Tuning a minibinder against a DUF4252 domain-containing protein from Bacteroidia

Target sequence: MKKTLSILSLIFLFTTVVEAQTIDKFFKKYSNDDNFEYISVGKGMMKFASIFTDYSVLTDGTLETVSSLKVLKLKKESATETLSDKFTKEIEKLIEKGDFETSLEKRDKNSRTYIYKRVDKRANADVIVYSKDITGVSVVWLKGKTSQEEAERFQEEKATKGKEE

Starting binder: SEEEIREKLKEIVKRLKEIAEKTGNSKAKLIVDVIEMNGNSSLAVLLILAPAAAAILLKENPEYRKEMDELAELMKEAKRMMQQ

Structure prediction before any mutation:
């Protein structure tokens, strides 16, 4: 069925029963926009990158393997207040609605960095690095797999938190 | 010692940036730019992103193999220091 899903529905998947924006759709939306820089790094290259580091250790056990890394950065010369706010709000909404856990929040005088993580029941893991400074706004998405043990622990914590609320 | 780790990581970023600019590698340049946004003050972000930039640079510019091997050892050393 070809529904006219308005841009408002995409932006306001907030208060009604509408489709939630996924990380993948968010990246596709901006990947062809000349105001943004974009890169997608696939599984083969990420296996090669693992020669330099252990992503499991760096992500506190969240990413046993990394299958892709994607980067979006709003160009400084394109960073009008309107576009920066729109991009920022969409990132924040994606995090808020996506069952992410905050892994790191670091704030300097001139910059902010947030690292979020999410694990589902099938041990799929997402790590988001959200960065903002005077030069612009960026988001990095690492996608991969976690251990079954970590997936179960994450789901248990999520279920416990839901009951207390 | 954290200051020592931070100085080593700043050197890694500087060398990655120089190679990316010299080779015109826009993929690695973007990753380095993101590191620099937070980058010298957040060891976690650097250690997450620098390996991807290095991998891209090495794969696409194999003439920098020796320099990338040196960077790999610096990254491993920095990671080891953080795990203590």
């Amino acid at each position: 069925m070809k529904k006219t899903l308005s841009i408002l529905s995409l932006i306001f998947l907030f208060t009604t029963v509408v489709e939630a924006q996924t990380i993948d759709k968010f990246f596709k939306k901006y990947s062809n926009d000349d105001n943004f820089e974009y890169i997608s790094v696939g599984k083969g290259m990420m296996k090669f990158a693992s020669i330099f580091t252990d992503y499991s250790v760096l992500t506190d056990g969240t990413l046993e393997t990394v299958s892709s890394l994607k980067v979006l950065k709003l160009k400084k010369e394109s960073a009008t207040e309107t576009l920066s706010d729109k991009f920022t709000k969409e990132i924040e909404k994606l995090i808020e609605k996506g069952d992410f856990e905050t892994s790191l929040e670091k704030r300097d005088k001139n910059s902010r960095t947030y690292i979020y993580k999410r694990v589902d029941k099938r041990a799929n893991a997402d790590v988001i690095v959200y960065s903002k400074d005077i030069t612009g706004v960026s988001v990095v998405w690492l996608k991969g797999k976690t251990s079954q043990e970590e997936a179960e622990r994450f789901q248990e914590e999520k279920a416990t938190k839901g009951k207390e609320e | 010692s954290e200051e020592e780790i931070r100085e080593k990581l700043k050197e890694i970023v500087k060398r990655l940036k120089e190679i990316a600019e010299k080779t015109g590698n826009s993929k690695a340049k973007l990753i380095v730019d993101v590191i620099e946004m937070n980058g010298n003050s957040s060891l976690a972000v650097l250690l997450i992103l620098a390996p991807a930039a290095a991998a891209i640079l090495l794969k696409e510019n194999p003439e920098y193999r020796k320099e990338m091997d040196e960077l790999a050892e610096l990254m491993k050393e920095a990671k080891r220091m953080m795990q203590q």

All structures and binding changes described here are computed predictions, not laboratory measurements.

1. What happens on mutating binder methionine 37 to asparagine and methionine 75 to isoleucine? In the starting design, our first template, Met37 (helix 2) lies against target Lys73, Ser131, Asp133 and Gly136 through Ser138, while Met75 (helix 4) touches target Phe52. The variant ranks lower. Ile75 keeps its partner, but Asn37 retains only Lys73 and adds a backbone hydrogen bond to target Thr135, probably too little to replace the lost packing.

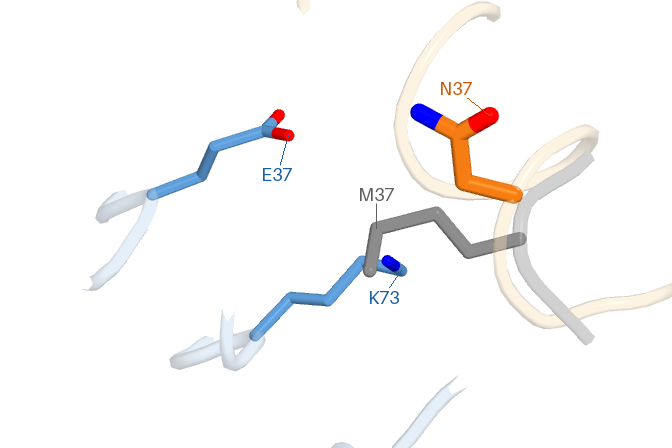
Methionine 37 to asparagine near target Glu37 and Lys73 (blue), with the old binder overlaid on the new pose, the old side chain gray and the new one orange. The close-ups each come from a single predicted structure, whose polar contacts are dashed; the text counts only contacts that most of the models share.

2. How does the binder fare with leucine 30 to tyrosine and lysine 76 to glutamate? Leu30 (helix 2) rests on target strand residues Glu37, Tyr38, Ile39, Val71 and Lys73; Lys76 (helix 4) grazes target Ile51 and Phe52. The calculation disfavors the pair. Tyr30 keeps only Glu37 and Ile39, suggesting that its ring fits poorly, and Glu76 makes no lasting contact.

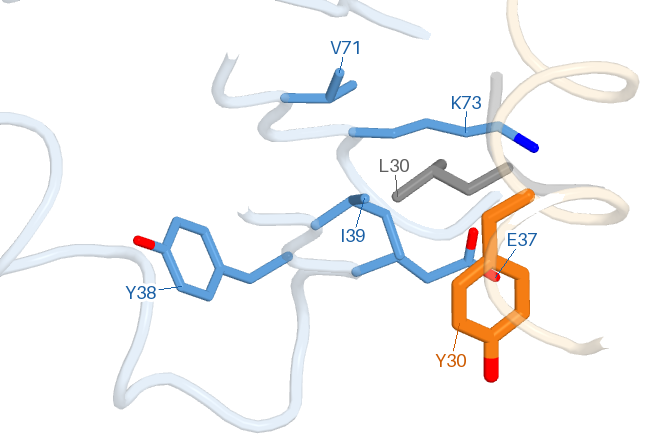
Leucine 30 to tyrosine beside target Glu37, Tyr38, Ile39, Val71 and Lys73.

3. What if leucine 30 to tyrosine comes instead with proline 51 to leucine? Binder Leu30 covers that same strand patch, and Pro51 (helix 3) touches target Phe52 and Thr53. This variant is predicted to bind worse. Leu51 reaches target Ala49, Thr53 and Tyr55, while Tyr30 again sheds Tyr38, Val71 and Lys73, making tyrosine the likelier culprit.

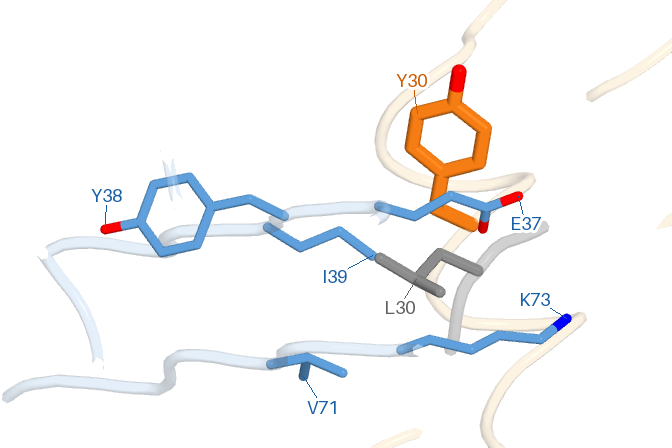
Leucine 30 to tyrosine, with target Glu37 through Ile39, Val71 and Lys73.

4. What comes of leucine 30 to phenylalanine with leucine 58 to methionine? Binder Leu30 sits on the target strands, and binder Leu58 (helix 3) on target Phe48. A weaker binder is expected. Phe30 keeps leucine's partners and Met58 adds target Phe52, but binder Asp33 and Val34 lose target Lys73 and Ser138, respectively. The ring may nudge its neighbors away.

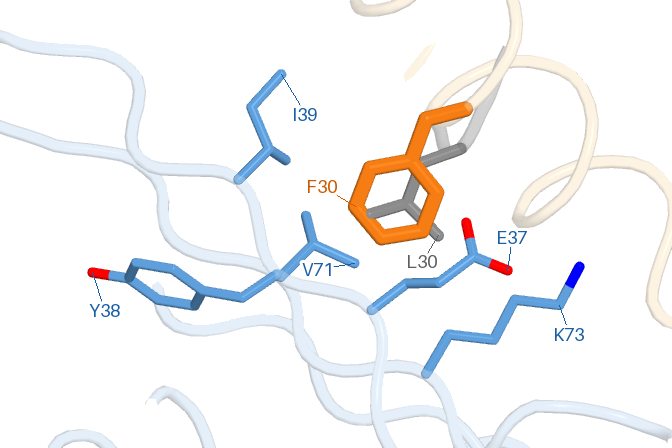
Leucine 30 to phenylalanine among target Glu37 through Ile39, Val71 and Lys73.

5. How do lysine 27 to isoleucine and glutamine 83 to valine affect the binder? Lys27 (helix 2) touches target Ile39, and Gln83 (helix 4) touches target Val57. The variant ranks below the template. Ile27 holds its contact, but the shorter Val83 does not, and binder Leu30 slips off target Tyr38 and Val71. Either loss could contribute.

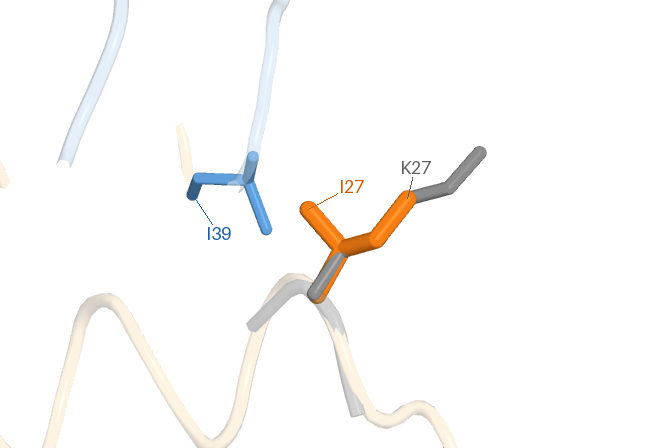
Lysine 27 to isoleucine next to target Ile39.

6. What about aspartate 33 to phenylalanine with leucine 58 to alanine? Binder Asp33 (helix 2) touches target Lys73 near the like-charged target Glu37, and binder Leu58 meets target Phe48. The pair is predicted to destabilize the complex greatly. Both positions keep their packing partners, although binder Met37 loses Lys73. Alanine presumably covers less of Phe48, but the contacts do not explain so large a drop.

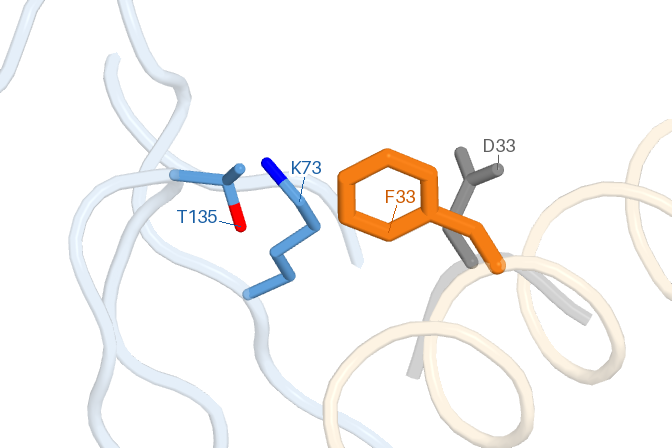
Aspartate 33 to phenylalanine near target Lys73 and Thr135.

7. What follows from valine 34 to aspartate and isoleucine 48 to methionine? Binder Val34 (helix 2) touches target Ser138; binder Ile48 (helix 3) contacts target Leu58 and Leu142 and makes a backbone hydrogen bond to target Tyr55. Predicted binding is far worse. Met48 preserves these contacts and adds target Val129, whereas Asp34 only skims target Val71 and Lys73, and binder Leu30 loses much of its patch. Placing a charge beside nonpolar packing is a plausible cost.

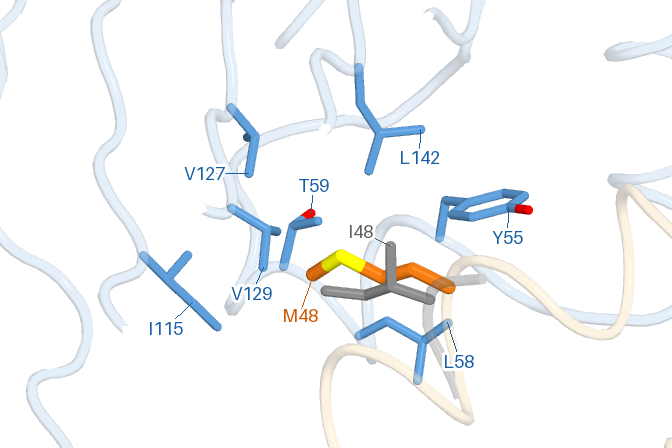
Isoleucine 48 to methionine amid target residues including Tyr55, Leu58, Val129 and Leu142.

8. Where do methionine 37 to lysine and isoleucine 56 to methionine leave the binder? Met37 spans the target patch around Ser131 and Ser138, and Ile56 (helix 3) touches target Met45. The variant is disfavored by the calculation. Met56 keeps Met45, while Lys37 forms a salt bridge with target Glu37 but retains only Lys73 from its old patch. The charge pair apparently cannot replace methionine's packing.

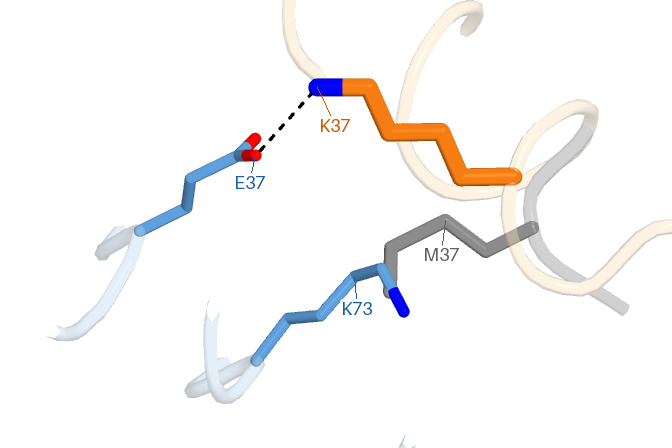
Methionine 37 to lysine near target Glu37 and Lys73, with the old binder overlaid on the new pose.

9. What is the effect of valine 34 to threonine and alanine 52 to threonine? Binder Val34 meets target Ser138, while binder Ala52 (helix 3) lightly brushes target Ala49, Tyr55 and Leu69. The design ranks lower. Thr34 shifts to target Val71, and Thr52 touches target Val41 and Leu69 and hydrogen-bonds to Tyr55. Losses elsewhere, including binder Val45 against target Val129, may outweigh these gains.

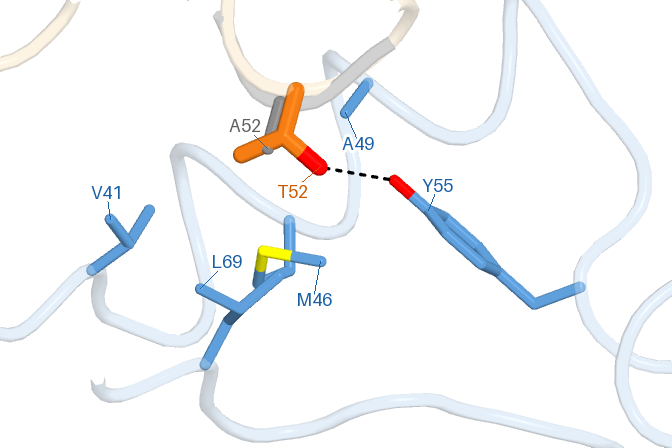
Alanine 52 to threonine among target Val41, Met46, Ala49, Tyr55 and Leu69.

10. What if helix 2 takes valine 34 to alanine and methionine 37 to glutamate? Both binder residues touch target Ser138, with Met37 also covering the surrounding patch. This is expected to be a weaker binder. Glu37 of the binder gains a salt bridge to target Lys73 and a backbone hydrogen bond to target Thr135, but most of methionine's packing goes, and Ala34 scarcely reaches the target. Polar contacts again seem a poor exchange.

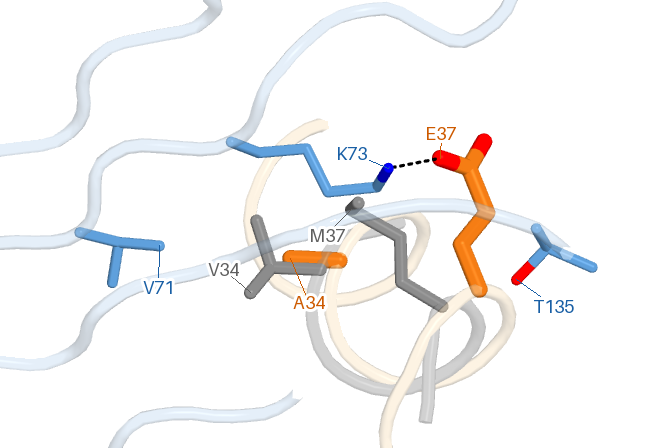
Methionine 37 to glutamate and valine 34 to alanine near target Val71, Lys73 and Thr135, with the old binder overlaid on the new pose.

11. How does the binder respond to asparagine 38 to tryptophan and methionine 75 to phenylalanine? Asn38 (helix 2) hydrogen-bonds to target Thr113 and Ser131, and Met75 touches target Phe52. The mutations are predicted to destabilize the complex. Trp38 hydrogen-bonds to target Ser131 and Ser138 and reaches Val129 and Val140, while Phe75 keeps Phe52. The added bulk may unsettle other contacts, since binder Leu30 loses target Val71 and binder Leu58 loses target Phe48.

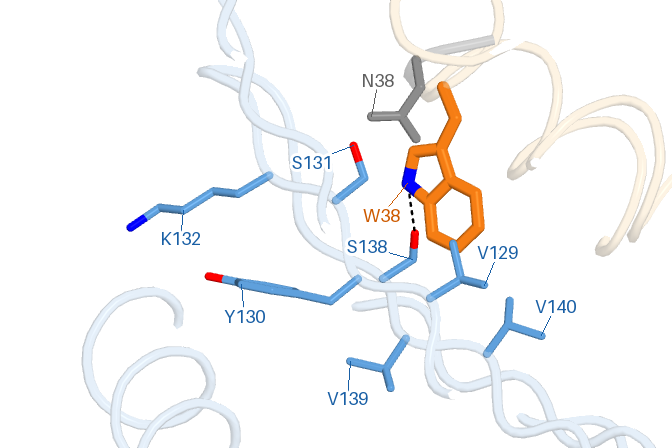
Asparagine 38 to tryptophan beside target Val129 through Lys132 and Ser138 through Val140.

12. What comes of proline 51 to leucine with alanine 72 to phenylalanine? Binder Pro51 touches target Phe52 and Thr53, and binder Ala72 (helix 4) also meets Phe52. The variant is predicted to bind better and becomes the template. Leu51 contacts target Ala49, Thr53 and Tyr55, and Phe72 sets an aromatic ring against Phe52. Fuller nonpolar packing is a likely reason, though neither mutation is tested alone, and Leu51 also appears in the disfavored variant 3.

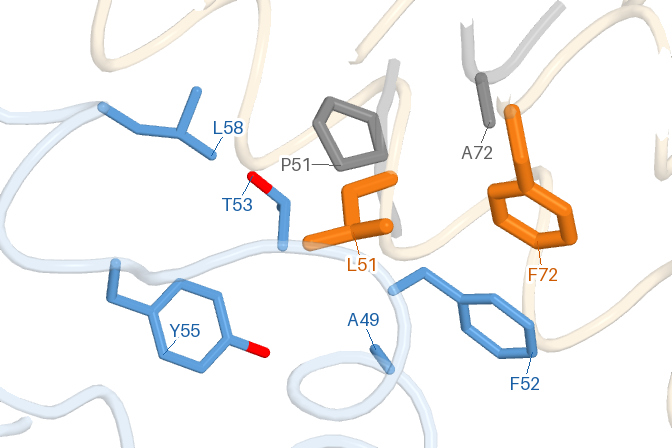
Proline 51 to leucine and alanine 72 to phenylalanine with target Ala49, Phe52, Thr53, Tyr55 and Leu58.

13. What do lysine 27 to arginine and methionine 68 to threonine do to this template? Binder Lys27 leans on target Ile39, while Met68 (helix 4) has no persistent target contact. The ranking is about the same, so neither is kept. Arg27 still touches Ile39 and Thr68 stays uninvolved, so the target probably meets much the same surface.

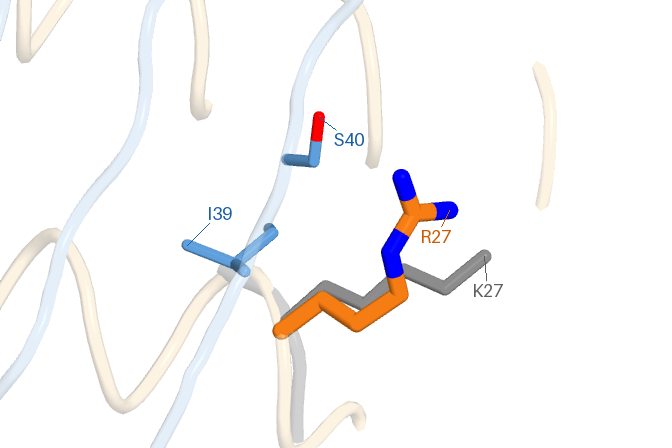
Lysine 27 to arginine beside target Ile39 and Ser40.

14. How about serine 41 to leucine with phenylalanine 72 to tryptophan? Ser41, in a binder loop, only grazes target Thr113, Ile115 and Val129, and Phe72 rests on target Phe52. The calculation disfavors this variant. Leu41 settles against Thr113 and Val129 and Trp72 keeps Phe52, but binder Ile31 and Val34 lose target Ile39 and Val71, respectively. The larger side chains may displace helix 2.

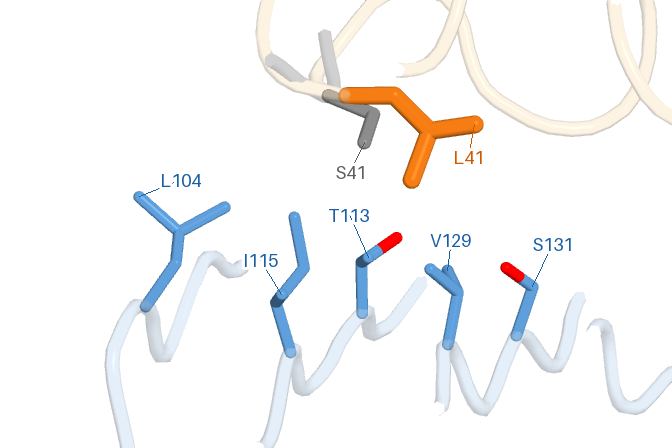
Serine 41 to leucine among target Leu104, Thr113, Ile115, Val129 and Ser131.

15. What happens with lysine 59 to tryptophan and lysine 76 to tyrosine? Binder Lys59 (helix 3) lies along target Met45 and Phe48, and binder Lys76 brushes target Phe52. Predicted binding is essentially unchanged, and the template stands. Trp59 has the same partners and Tyr76 finds no stable one, so the rings appear to add little.

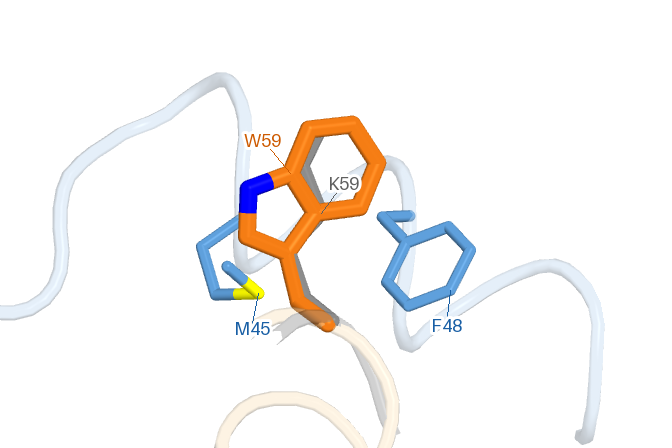
Lysine 59 to tryptophan alongside target Met45 and Phe48.

16. How does the binder fare with isoleucine 35 to alanine and serine 42 to aspartate? Ile35 (helix 2) makes no sustained target contact, and loop residue Ser42 skims target Leu104 and Ile115. The variant ranks higher and becomes the template. Asp42 now rests against Ile115, while Ala35 stays off the target. Binder Val34, Lys76 and Lys79 gain target Ser138, Phe52 and Thr53, respectively, suggesting a small reseating that either mutation could cause.

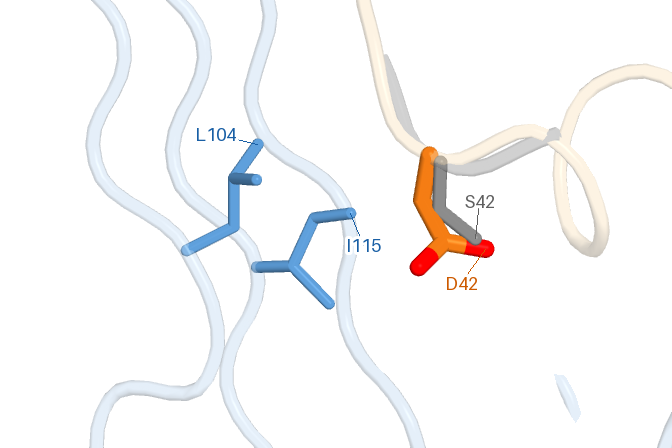
Serine 42 to aspartate near target Leu104 and Ile115.

17. What results from methionine 37 to lysine with lysine 79 to leucine? Binder Met37 still covers its broad patch, and Lys79 (helix 4) touches target Thr53 and forms a salt bridge with target Asp54. A much weaker binder is expected. Lys37 keeps only target Asp133, now through a salt bridge, while Leu79 touches target Thr53 and Leu58 but cannot pair with Asp54. Losing methionine's packing and the Lys79 bridge may both matter.

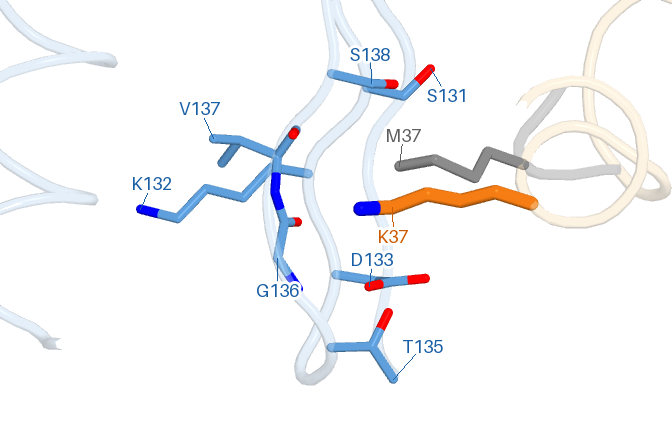
Methionine 37 to lysine beside target Ser131 through Asp133 and Thr135 through Ser138.

The best design is variant 16, which ranks far above the start and has a confidently predicted interface. It carries isoleucine 35 to alanine, serine 42 to aspartate, proline 51 to leucine and alanine 72 to phenylalanine.

Final binder: SEEEIREKLKEIVKRLKEIAEKTGNSKAKLIVDVAEMNGNSDLAVLLILALAAAAILLKENPEYRKEMDELFELMKEAKRMMQQ

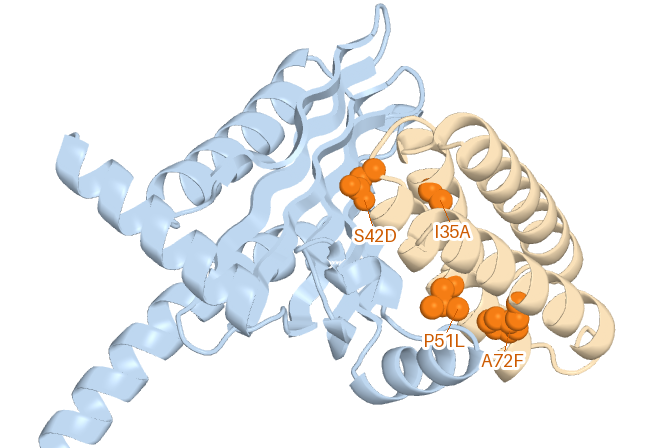
The final complex, with the target pale blue, the binder pale orange and side chains that differ from the start as orange spheres.

Against the target's strands, the predictions favor moderately sized nonpolar side chains on binder helix 2: Leu30 over target Ile39 and Val71, Val34 over Val71 and Ser138, and Met37 stretching from Lys73 to Asp133. Beside them, binder Asn38 supplies a hydrogen bond to target Ser131, and Val45, Ile48 and Leu49 of helix 3 cover target Val129, Leu142 and Val140. Binder Ala35 and Asp42 are favored together.

Around target Phe48, Phe52 and Thr53, the predictions favor fuller hydrophobic packing, with binder Leu51 and Phe72 as a pair, binder Leu58 retained, and Lys79 offering a positive charge to target Asp54.

Since every variant pairs two mutations, warnings about single positions remain inferences. The most consistent are against polar or charged residues at binder position 37, aromatic rings at 30, and smaller or polar residues at 34. Extra bulk at 38 or 41 is also suspect. In these predictions, a new hydrogen bond or salt bridge does not rescue a variant that gives up existing packing.